The target was the MazG nucleotide pyrophosphohydrolase domain protein from Hyphomicrobiales.

Target sequence: MSSVRPPSILSNRSEQTLNVLEYEFLAEKAAALGRAGDRVGEALGKLNAHQGNGDERRVLLKAAADAVYAYFIQRELCGLRKHDDAIRDYGIPREVLVRLGAA

Starting nanobody, numbered sequentially rather than by an antibody scheme: EVQLVESGGGLVQPGGSLRLSCAASGFTLGNYFMSWVRQAPGKGLEWIGRISIGGYTAYNPSLKSLVTISRDNSKNTLYLQMNSLRAEDTATYYCARSTGAAPILPGLPHPFMSYWGQGTTVTVSS

Structure prediction before any mutation:
């Protein structure tokens, strides 16, 4: 795997809480949410880089809408019920937002 | 094959300014959230701030007046501008690729980071 971390990042942290298990659970939850967000960024990146307006772009647009929809559901499961900040921070275009799954 | 290489560190006088660079390779920097983090000698990691995919910045409130994060997507490079430097700003500065839009969930001190650079050292001294 190509993921690289500085060896000292976690070992030099002061004690954050008395309940290490709760911290690890929250961190894994944040990591899972972060991975779903990364899929949004990647799908939007492919859509934005694409040249043309044919069937291939339509596939990329649907993939972006699907990724955003799944990410918003994941956010709501984590208690984040408003998505205005995510729309701004990811630069989600209106054409993607109007295609989010109605079903 | 993701790589982040920081540069621009060195010795600077108190009150001076410095711009750090972080050259990214193996991914398109503008498709990810990017953060700066620092570690002073003998201290823990301190999050400086981040820039979102959409270009919006958020900063550690204690550092907000001293730093500016920017990027140049055509050069695949992240920047940290630091002004009015003090001896306490002596540290190794790292850039990191942050995961998703995960703003800090309650209970976490910083965004989760998936890749880290090797760091560049800034010394603020007469």
């Amino acid at each position: 795997m190509s993921s690289v971390r500085p060896p000292s990042i976690l070992s030099n942290r002061s004690e954050q809480t008395l309940n290490v298990l709760e911290y690890e659970f929250l961190a894994e939850k944040a990591a899972a949410l972060g991975r779903a967000g990364d899929r949004v960024g990647e799908a939007l990146g492919k859509l934005n880089a694409h040249q043309g307006n044919g069937d291939e772009r339509r596939v990329l647009l649907k993939a972006a809408a699907d990724a955003v929809y799944a990410y918003f559901i994941q956010r709501e499961l984590c208690g984040l019920r408003k998505h205005d900040d995510a729309i701004r921070d990811y630069g989600i275009p209106r054409e993607v937002l109007v295609r989010l799954g109605a079903a | 094959e993701v790589q982040l290489v920081e540069s621009g560190g060195g010795l600077v006088q108190p009150g001076g300014s410095l711009r750090l660079s972080c050259a990214a390779s193996g991914f398109t920097l503008g498709n990810y959230f990017m953060s700066w983090v620092r570690q002073a000698p003998g201290k823990g990691l301190e999050w400086i701030g981040r820039i979102s995919i959409g270009g919006y910045t958020a900063y550690n409130p204690s550092l907000k007046s001293l730093v500016t994060i920017s990027r140049d997507n055509s050069k695949n490079t992240l920047y940290l501008q630091m002004n009015s430097l003090r001896a306490e700003d002596t540290a190794t500065y790292y850039c990191a690729r942050s995961t998703g839009a995960a703003p800090i969930l309650p209970g976490l001190p910083h965004p989760f980071m998936s890749y880290w650079g090797q760091g560049t050292t800034v010394t603020v001294s007469s």

Every structure and outcome described here was computed, and none was measured.

## Step 1: I53P

The CDR2 replacement I53P was predicted to improve binding greatly. Ile53 had rested against target Tyr90 and formed a backbone-to-backbone hydrogen bond with target Asp89. Proline kept the packing but lost the bond, so the contacts alone did not explain the gain. Its ring restricts the backbone and may have held the loop in a suitable shape. This variant became the template, the design on which further replacements were made.

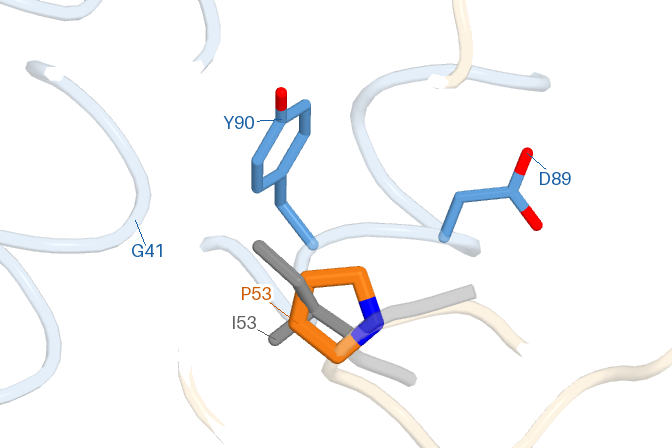
I53P beside target Gly41, Asp89 and Tyr90, with the old side chain gray, the new one orange and target residues blue. Only one of the repeated predictions is pictured each time, with dashes for its possible hydrogen bonds; the text counts only contacts that most of the models share.

## Step 2: Y56N, T99N and G100E

Together, Y56N, T99N and G100E gave higher predicted affinity. In CDR2, Asn56 packed against target Arg88 as tyrosine had, and added a hydrogen bond to its backbone. In CDR3, Asn99 retained threonine's contact with target Gly34. Glu100 replaced a glycine with no stable partner and sat near target Asp89, an ordinarily repulsive pairing. Binder Ala101 and Ile104 also gained contacts with target Ala30 and Leu33, respectively. No single replacement could be credited, and all three entered the template.

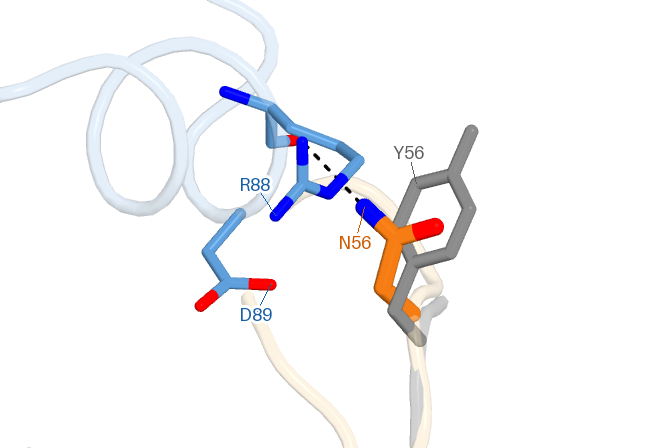
Y56N with target Arg88 and Asp89.

## Step 3: P53E

The calculation strongly disfavored P53E. Pro53 had lain against target Tyr90, whereas the glutamate variant could not be placed reliably on the target. Losing the ring's rigidity and bringing a negative charge near target Asp89 were both plausible costs. The template kept proline.

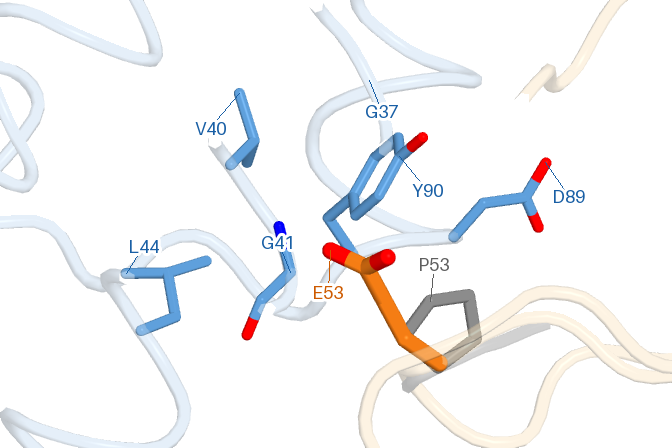
P53E laid onto the template's pose, with target Gly37, Val40, Gly41, Leu44, Asp89 and Tyr90.

## Step 4: A101I

A101I, in CDR3, underperformed in silico and was dropped. Alanine had touched target Ala30, while isoleucine met target Leu33 in a shifted pose. Binder Arg97 gained a salt bridge to target Asp38 and binder Phe112 reached target Ala31, but binder Ile104 and Leu105 lost target Leu80 and Cys78. The bulkier side chain may have pushed the loop off that hydrophobic patch.

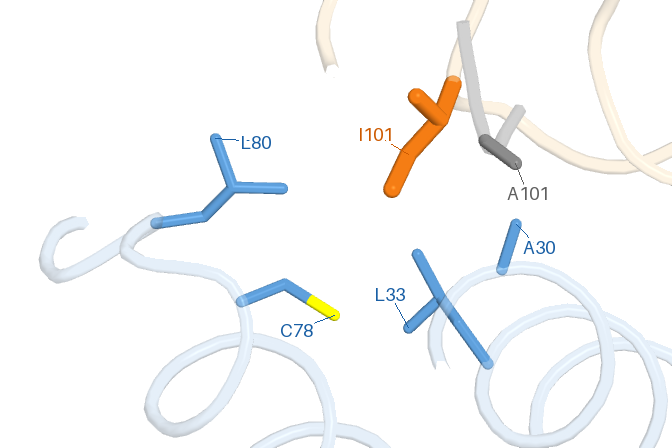
A101I among target Ala30, Leu33, Cys78 and Leu80.

## Step 5: L108I

Predicted affinity was essentially unchanged by L108I. The CDR3 leucine had packed against target Leu26, and isoleucine, which branches closer to the backbone, found no lasting partner. That contact therefore seemed to contribute little in this template, which retained Leu108.

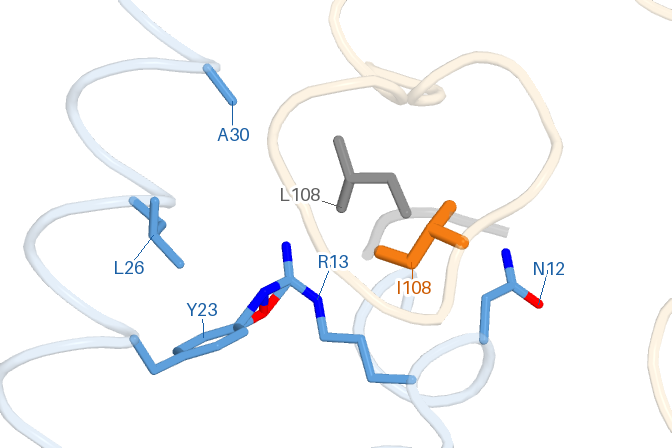
L108I with target Asn12, Arg13, Tyr23, Leu26 and Ala30.

## Step 6: Y32D

Y32D was predicted to impair binding severely. In CDR1, Tyr32 had lain against Asp38 and Glu42 on a target helix and hydrogen-bonded to the latter. No dependable pose emerged with aspartate. Tyrosine offers an acidic surface a broad ring and a neutral hydrogen-bond donor, whereas a short carboxylate would probably be repelled. Tyr32 stayed.

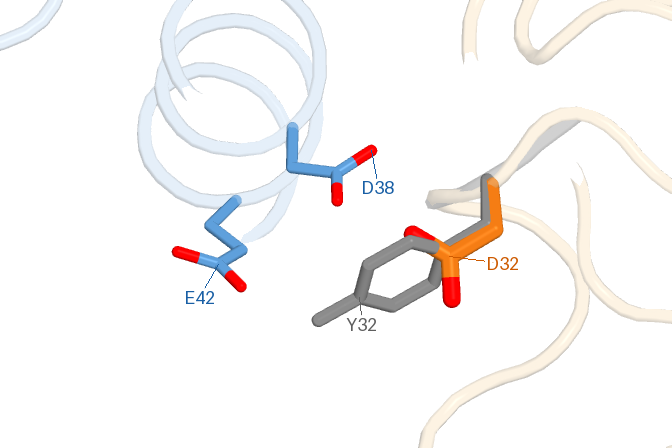
Y32D superimposed on the template's pose, beside target Asp38 and Glu42.

## Step 7: S52Y

With S52Y, predicted affinity was far lower. The small CDR2 serine had fitted against target Asp89 and hydrogen-bonded to its backbone, but the tyrosine variant's placement was uncertain. Both side chains carry a hydroxyl, yet tyrosine holds it much farther out, on a ring that probably lacked room here. The template was unchanged.

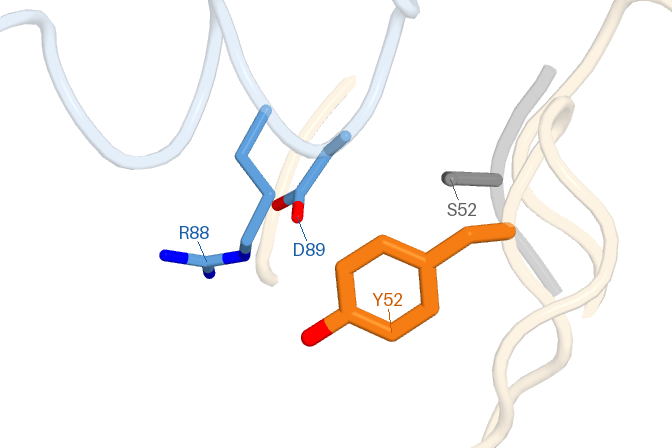
S52Y next to target Arg88 and Asp89.

## Step 8: N31G, N56S and I104F

The combination of N31G, N56S and I104F underperformed badly in silico and was discarded. In the template, Asn31 had touched target Gly41, Asn56 had packed and hydrogen-bonded at target Arg88, and Ile104 had contacted target Leu33 and Leu80. The variant yielded no trustworthy complex. Shortening the asparagines could have removed contacts, and phenylalanine could have crowded the leucines, but with all three CDRs altered the cause remained open.

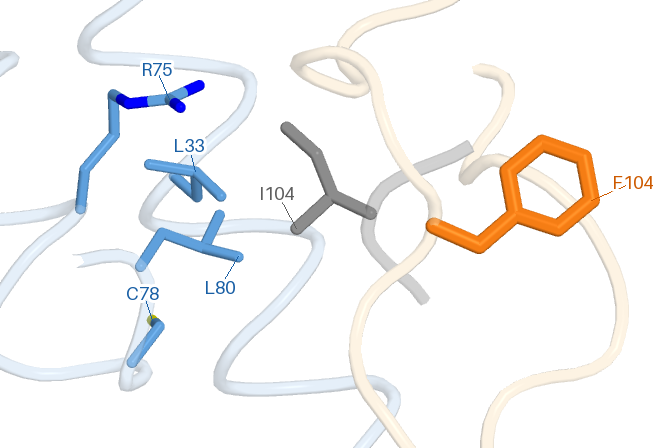
I104F with target Leu33, Arg75, Cys78 and Leu80.

## Step 9: Y32A, S52T and P53F

Y32A, S52T and P53F were jointly disfavored by a wide margin in the calculation. Ala32 lost tyrosine's hold on target Asp38 and Glu42, while Thr52 preserved serine's interactions with target Asp89. Phe53 reached target Gly41 and Leu44 as well as Tyr90.

As the pose moved, binder Arg97 and Asn99 gained interactions with target Asp38, and Asn99 also bonded to target Tyr90, but binder Asn31, Asn56 and Ala101 lost their packing. Removing Tyr32 and Pro53 was a likely cost, although the effects could not be separated. None of the replacements was kept.

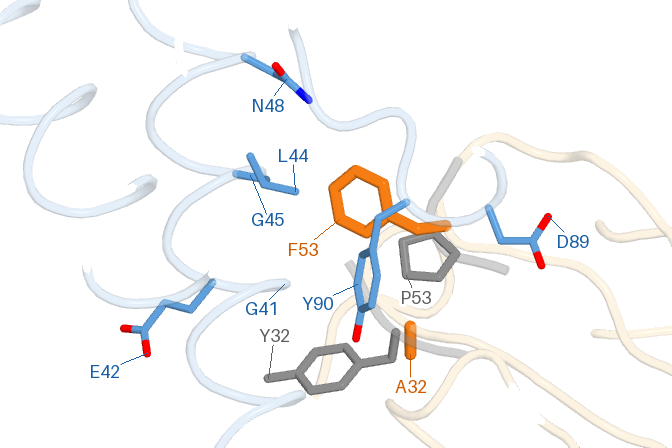
P53F and Y32A with target Gly41, Glu42, Leu44, Gly45, Asn48, Asp89 and Tyr90.

## Step 10: F33W

F33W, in CDR1, lowered predicted affinity sharply. Like phenylalanine, tryptophan packed against target Asp89 and Tyr90, and it added a hydrogen bond to Tyr90. However, the binder shifted: its Arg50 lost a salt bridge to target Asp89, its Asn56 lost packing with target Arg88, and its Glu100 approached the like-charged target Asp85. Fitting the larger ring apparently cost more than the new bond returned, and Phe33 remained.

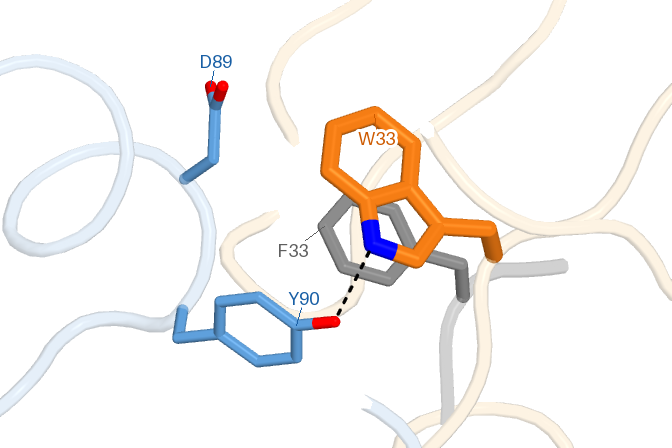
F33W against target Asp89 and Tyr90.

## Step 11: P53K

P53K fell far short of the template in silico and was set aside. Proline's packing against target Tyr90 gave way to a complex that could not be modelled with confidence. Since lysine and glutamate both fared poorly, the sign of the charge was unlikely to be the main problem. Both put a long, flexible, charged side chain in place of a compact ring.

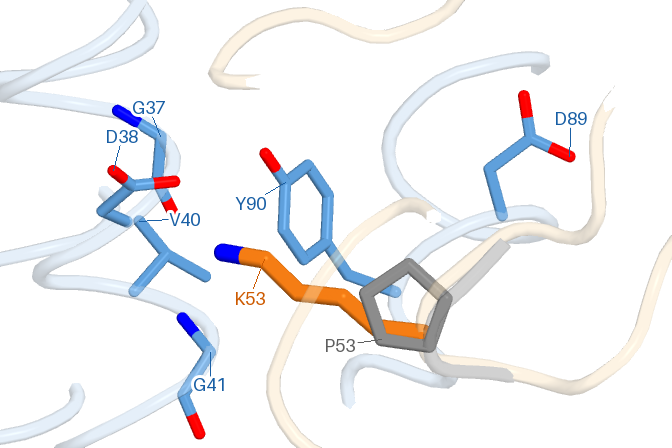
P53K laid onto the template's pose, with target Gly37, Asp38, Val40, Gly41, Asp89 and Tyr90.

## Step 12: S98T

The calculation was indifferent to S98T. Serine at this CDR3 position only grazed target Asp38, and threonine did the same despite a shift in pose. The extra methyl group seemed tolerated but offered no advantage, so the template kept Ser98.

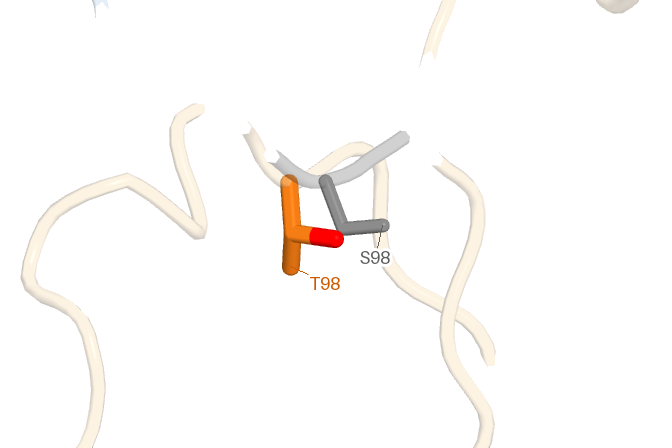
S98T, with no target residue near enough to be drawn.

## Step 13: P53I

Restoring the starting residue through P53I was predicted to impair binding greatly. Isoleucine recovered the backbone hydrogen bond to target Asp89 and still touched target Tyr90. This mirrored the first step in a changed background. Proline, which stayed, had now outperformed hydrophobic, acidic and basic alternatives in silico, suggesting that loop shape mattered more than that bond.

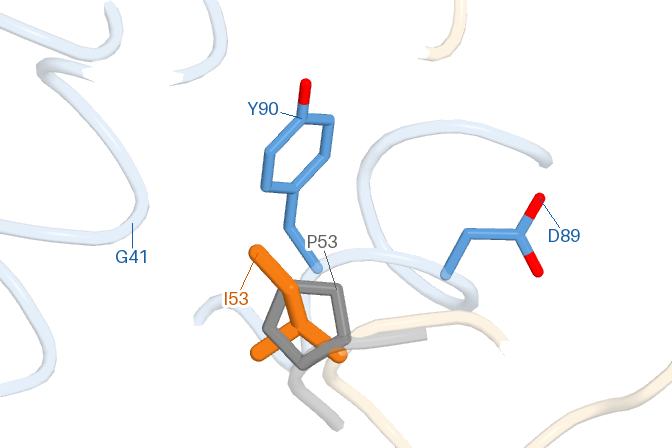
P53I beside target Gly41, Asp89 and Tyr90.

## Step 14: P111I

P111I outperformed the template in silico. Pro111, in CDR3, had made no persistent contact, whereas isoleucine packed against target Tyr23, Leu26, Ala27 and Ala30. These form a largely nonpolar helix face, a plausible match for a branched hydrocarbon side chain.

The pose adjusted, bringing framework Tyr94 onto target Pro7, binder Arg97 into a salt bridge with target Asp38, and binder Asn99 into a hydrogen bond with the backbone of target Ala30. Binder Ala101 and Ile104 gave up their packing. Ile111 joined the template.

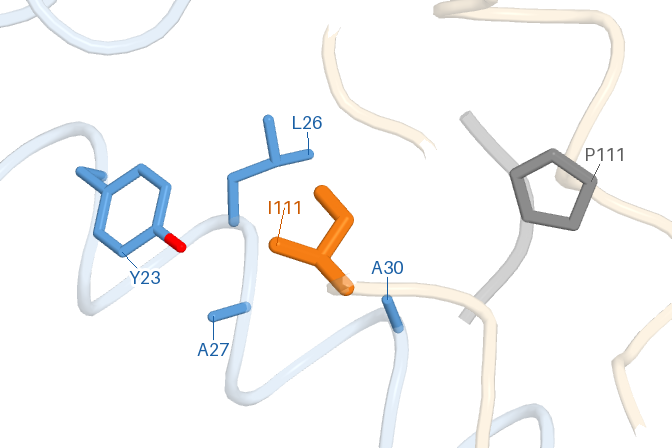
P111I with target Tyr23, Leu26, Ala27 and Ala30, the old binder laid onto the new pose.

## Step 15: E100S, L105F and L108F

Predicted affinity was much lower after E100S, L105F and L108F. In the current template, Glu100 hydrogen-bonded to target Tyr71 and formed a salt bridge with target Arg75; serine kept only the hydrogen bond. Phe105 retained leucine's contact with target Leu26, and Phe108 kept target Ser14 while trading Glu15 for Leu18 and Leu26. Binder Ile104 regained target Leu80, but binder Asn56 lost a hydrogen bond to target Asp89. The missing salt bridge was a reasonable suspect, though it was not tested alone. All three replacements were dropped.

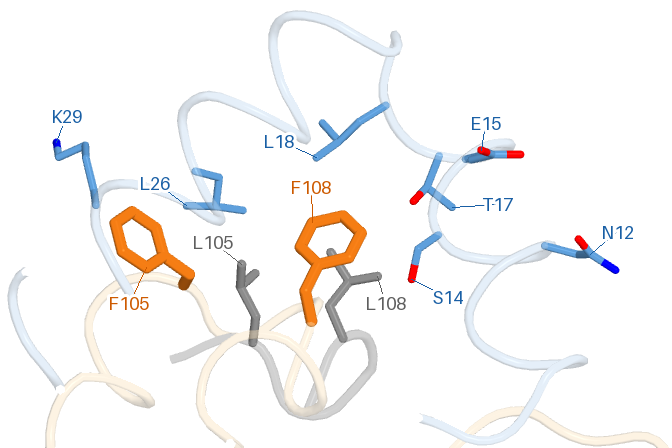
L108F and L105F with target Asn12, Ser14, Glu15, Thr17, Leu18, Leu26 and Lys29.

## Step 16: F33Y

F33Y was heavily disfavored by the calculation. Tyrosine preserved the packing against target Asp89 and Tyr90 and added a hydrogen bond to Asp89. Binder Leu45 and Pro53 gained contacts with target Leu10 and Asp89, respectively, but binder Ser52 lost its bond to the Asp89 backbone. As with tryptophan, a larger, hydrogen-bonding aromatic residue seemed to disturb the surrounding polar network. Phenylalanine was retained.

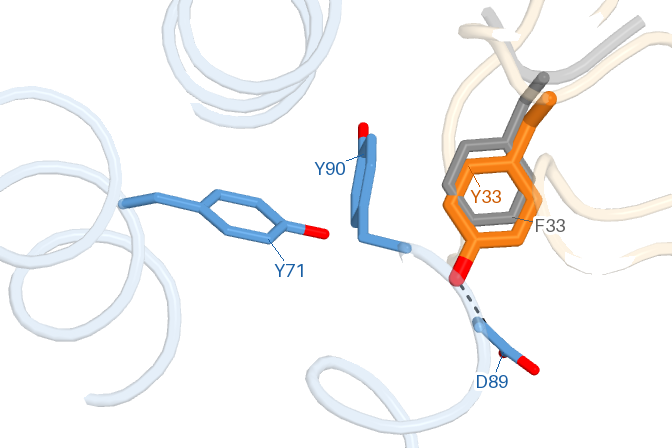
F33Y with target Tyr71, Asp89 and Tyr90.

## Step 17: S98I

A large drop in predicted affinity followed S98I. Isoleucine, like serine, merely brushed target Asp38, but the pose changed. Binder Ile104 regained target Leu80, while binder Tyr94, Arg97 and Asn99 lost the interactions acquired with P111I. Threonine had been tolerated in the earlier template, so isoleucine's greater bulk or missing hydroxyl may have altered how CDR3 sat. Ser98 stayed.

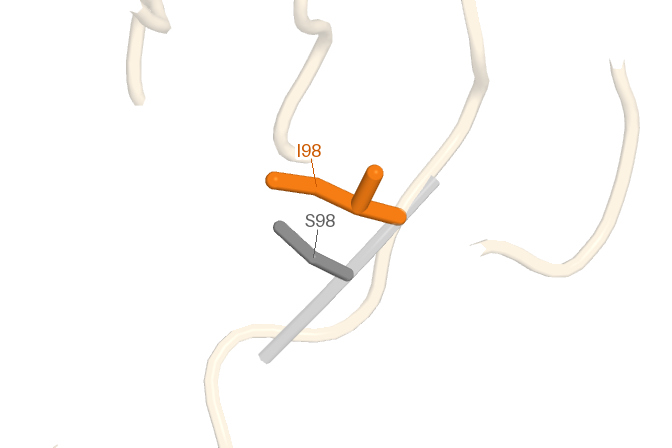
S98I, with no target residue within drawing range.

## Step 18: H110G

H110G left predicted binding about the same. In CDR3, His110 had hydrogen-bonded to target Glu15 and Tyr23 and packed against Glu15, while glycine held no stable contact. The pose shifted, and binder Tyr94, Leu108 and Trp116 lost packing with target Pro7, Ser14 and Pro6, respectively. The contacts did not explain why these losses cost so little. The template kept His110.

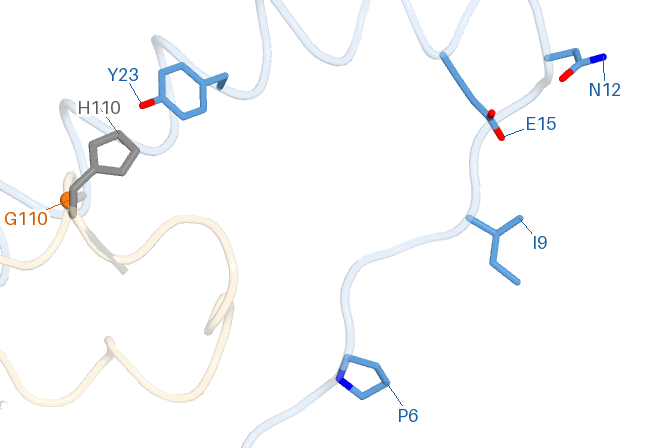
H110G with target Pro6, Ile9, Asn12, Glu15 and Tyr23.

## The design and its lessons

The best design overall was the template from step 14, carrying I53P, Y56N, T99N, G100E and P111I. It far outperformed the starting nanobody in silico, and its interface was modelled with confidence.

Final sequence: EVQLVESGGGLVQPGGSLRLSCAASGFTLGNYFMSWVRQAPGKGLEWIGRISPGGNTAYNPSLKSLVTISRDNSKNTLYLQMNSLRAEDTATYYCARSNEAAPILPGLPHIFMSYWGQGTTVTVSS

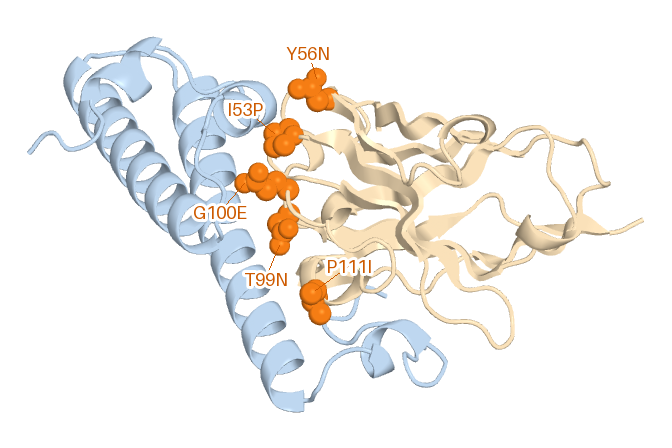
The whole final complex, with the target pale blue, the binder pale orange and side chains that differ from the start as orange spheres.

The predictions favored a close fit around target Arg88, Asp89 and Tyr90. On the binder, this meant phenylalanine at 33, a small hydroxyl-bearing residue at 52 and proline at 53, supported by the Arg50 salt bridge and hydrogen bonds from Gly54 and Asn56. The target's acidic Asp38 and Glu42 were matched by binder Tyr32, with a positive partner for Asp38 in Arg97.

Along the target's nonpolar helix face from Tyr23 to Ala30, the calculation favored a branched hydrophobic residue at binder position 111. Binder Asn99 and Glu100, the latter paired with target Arg75, also appeared suitable, although neither was tested alone. Framework residues, including Trp116, met the target's N-terminal loop.

The predictions argued against replacing binder Pro53, placing an acid at 32, enlarging Phe33, or putting bulky side chains at 52, 98 or 101. They tolerated isoleucine at 108, threonine at 98 and glycine at 110 without rewarding them. Around target Asp89 and Tyr90 especially, they favored preserving the fit over adding a hydrogen bond at the expense of neighboring interactions.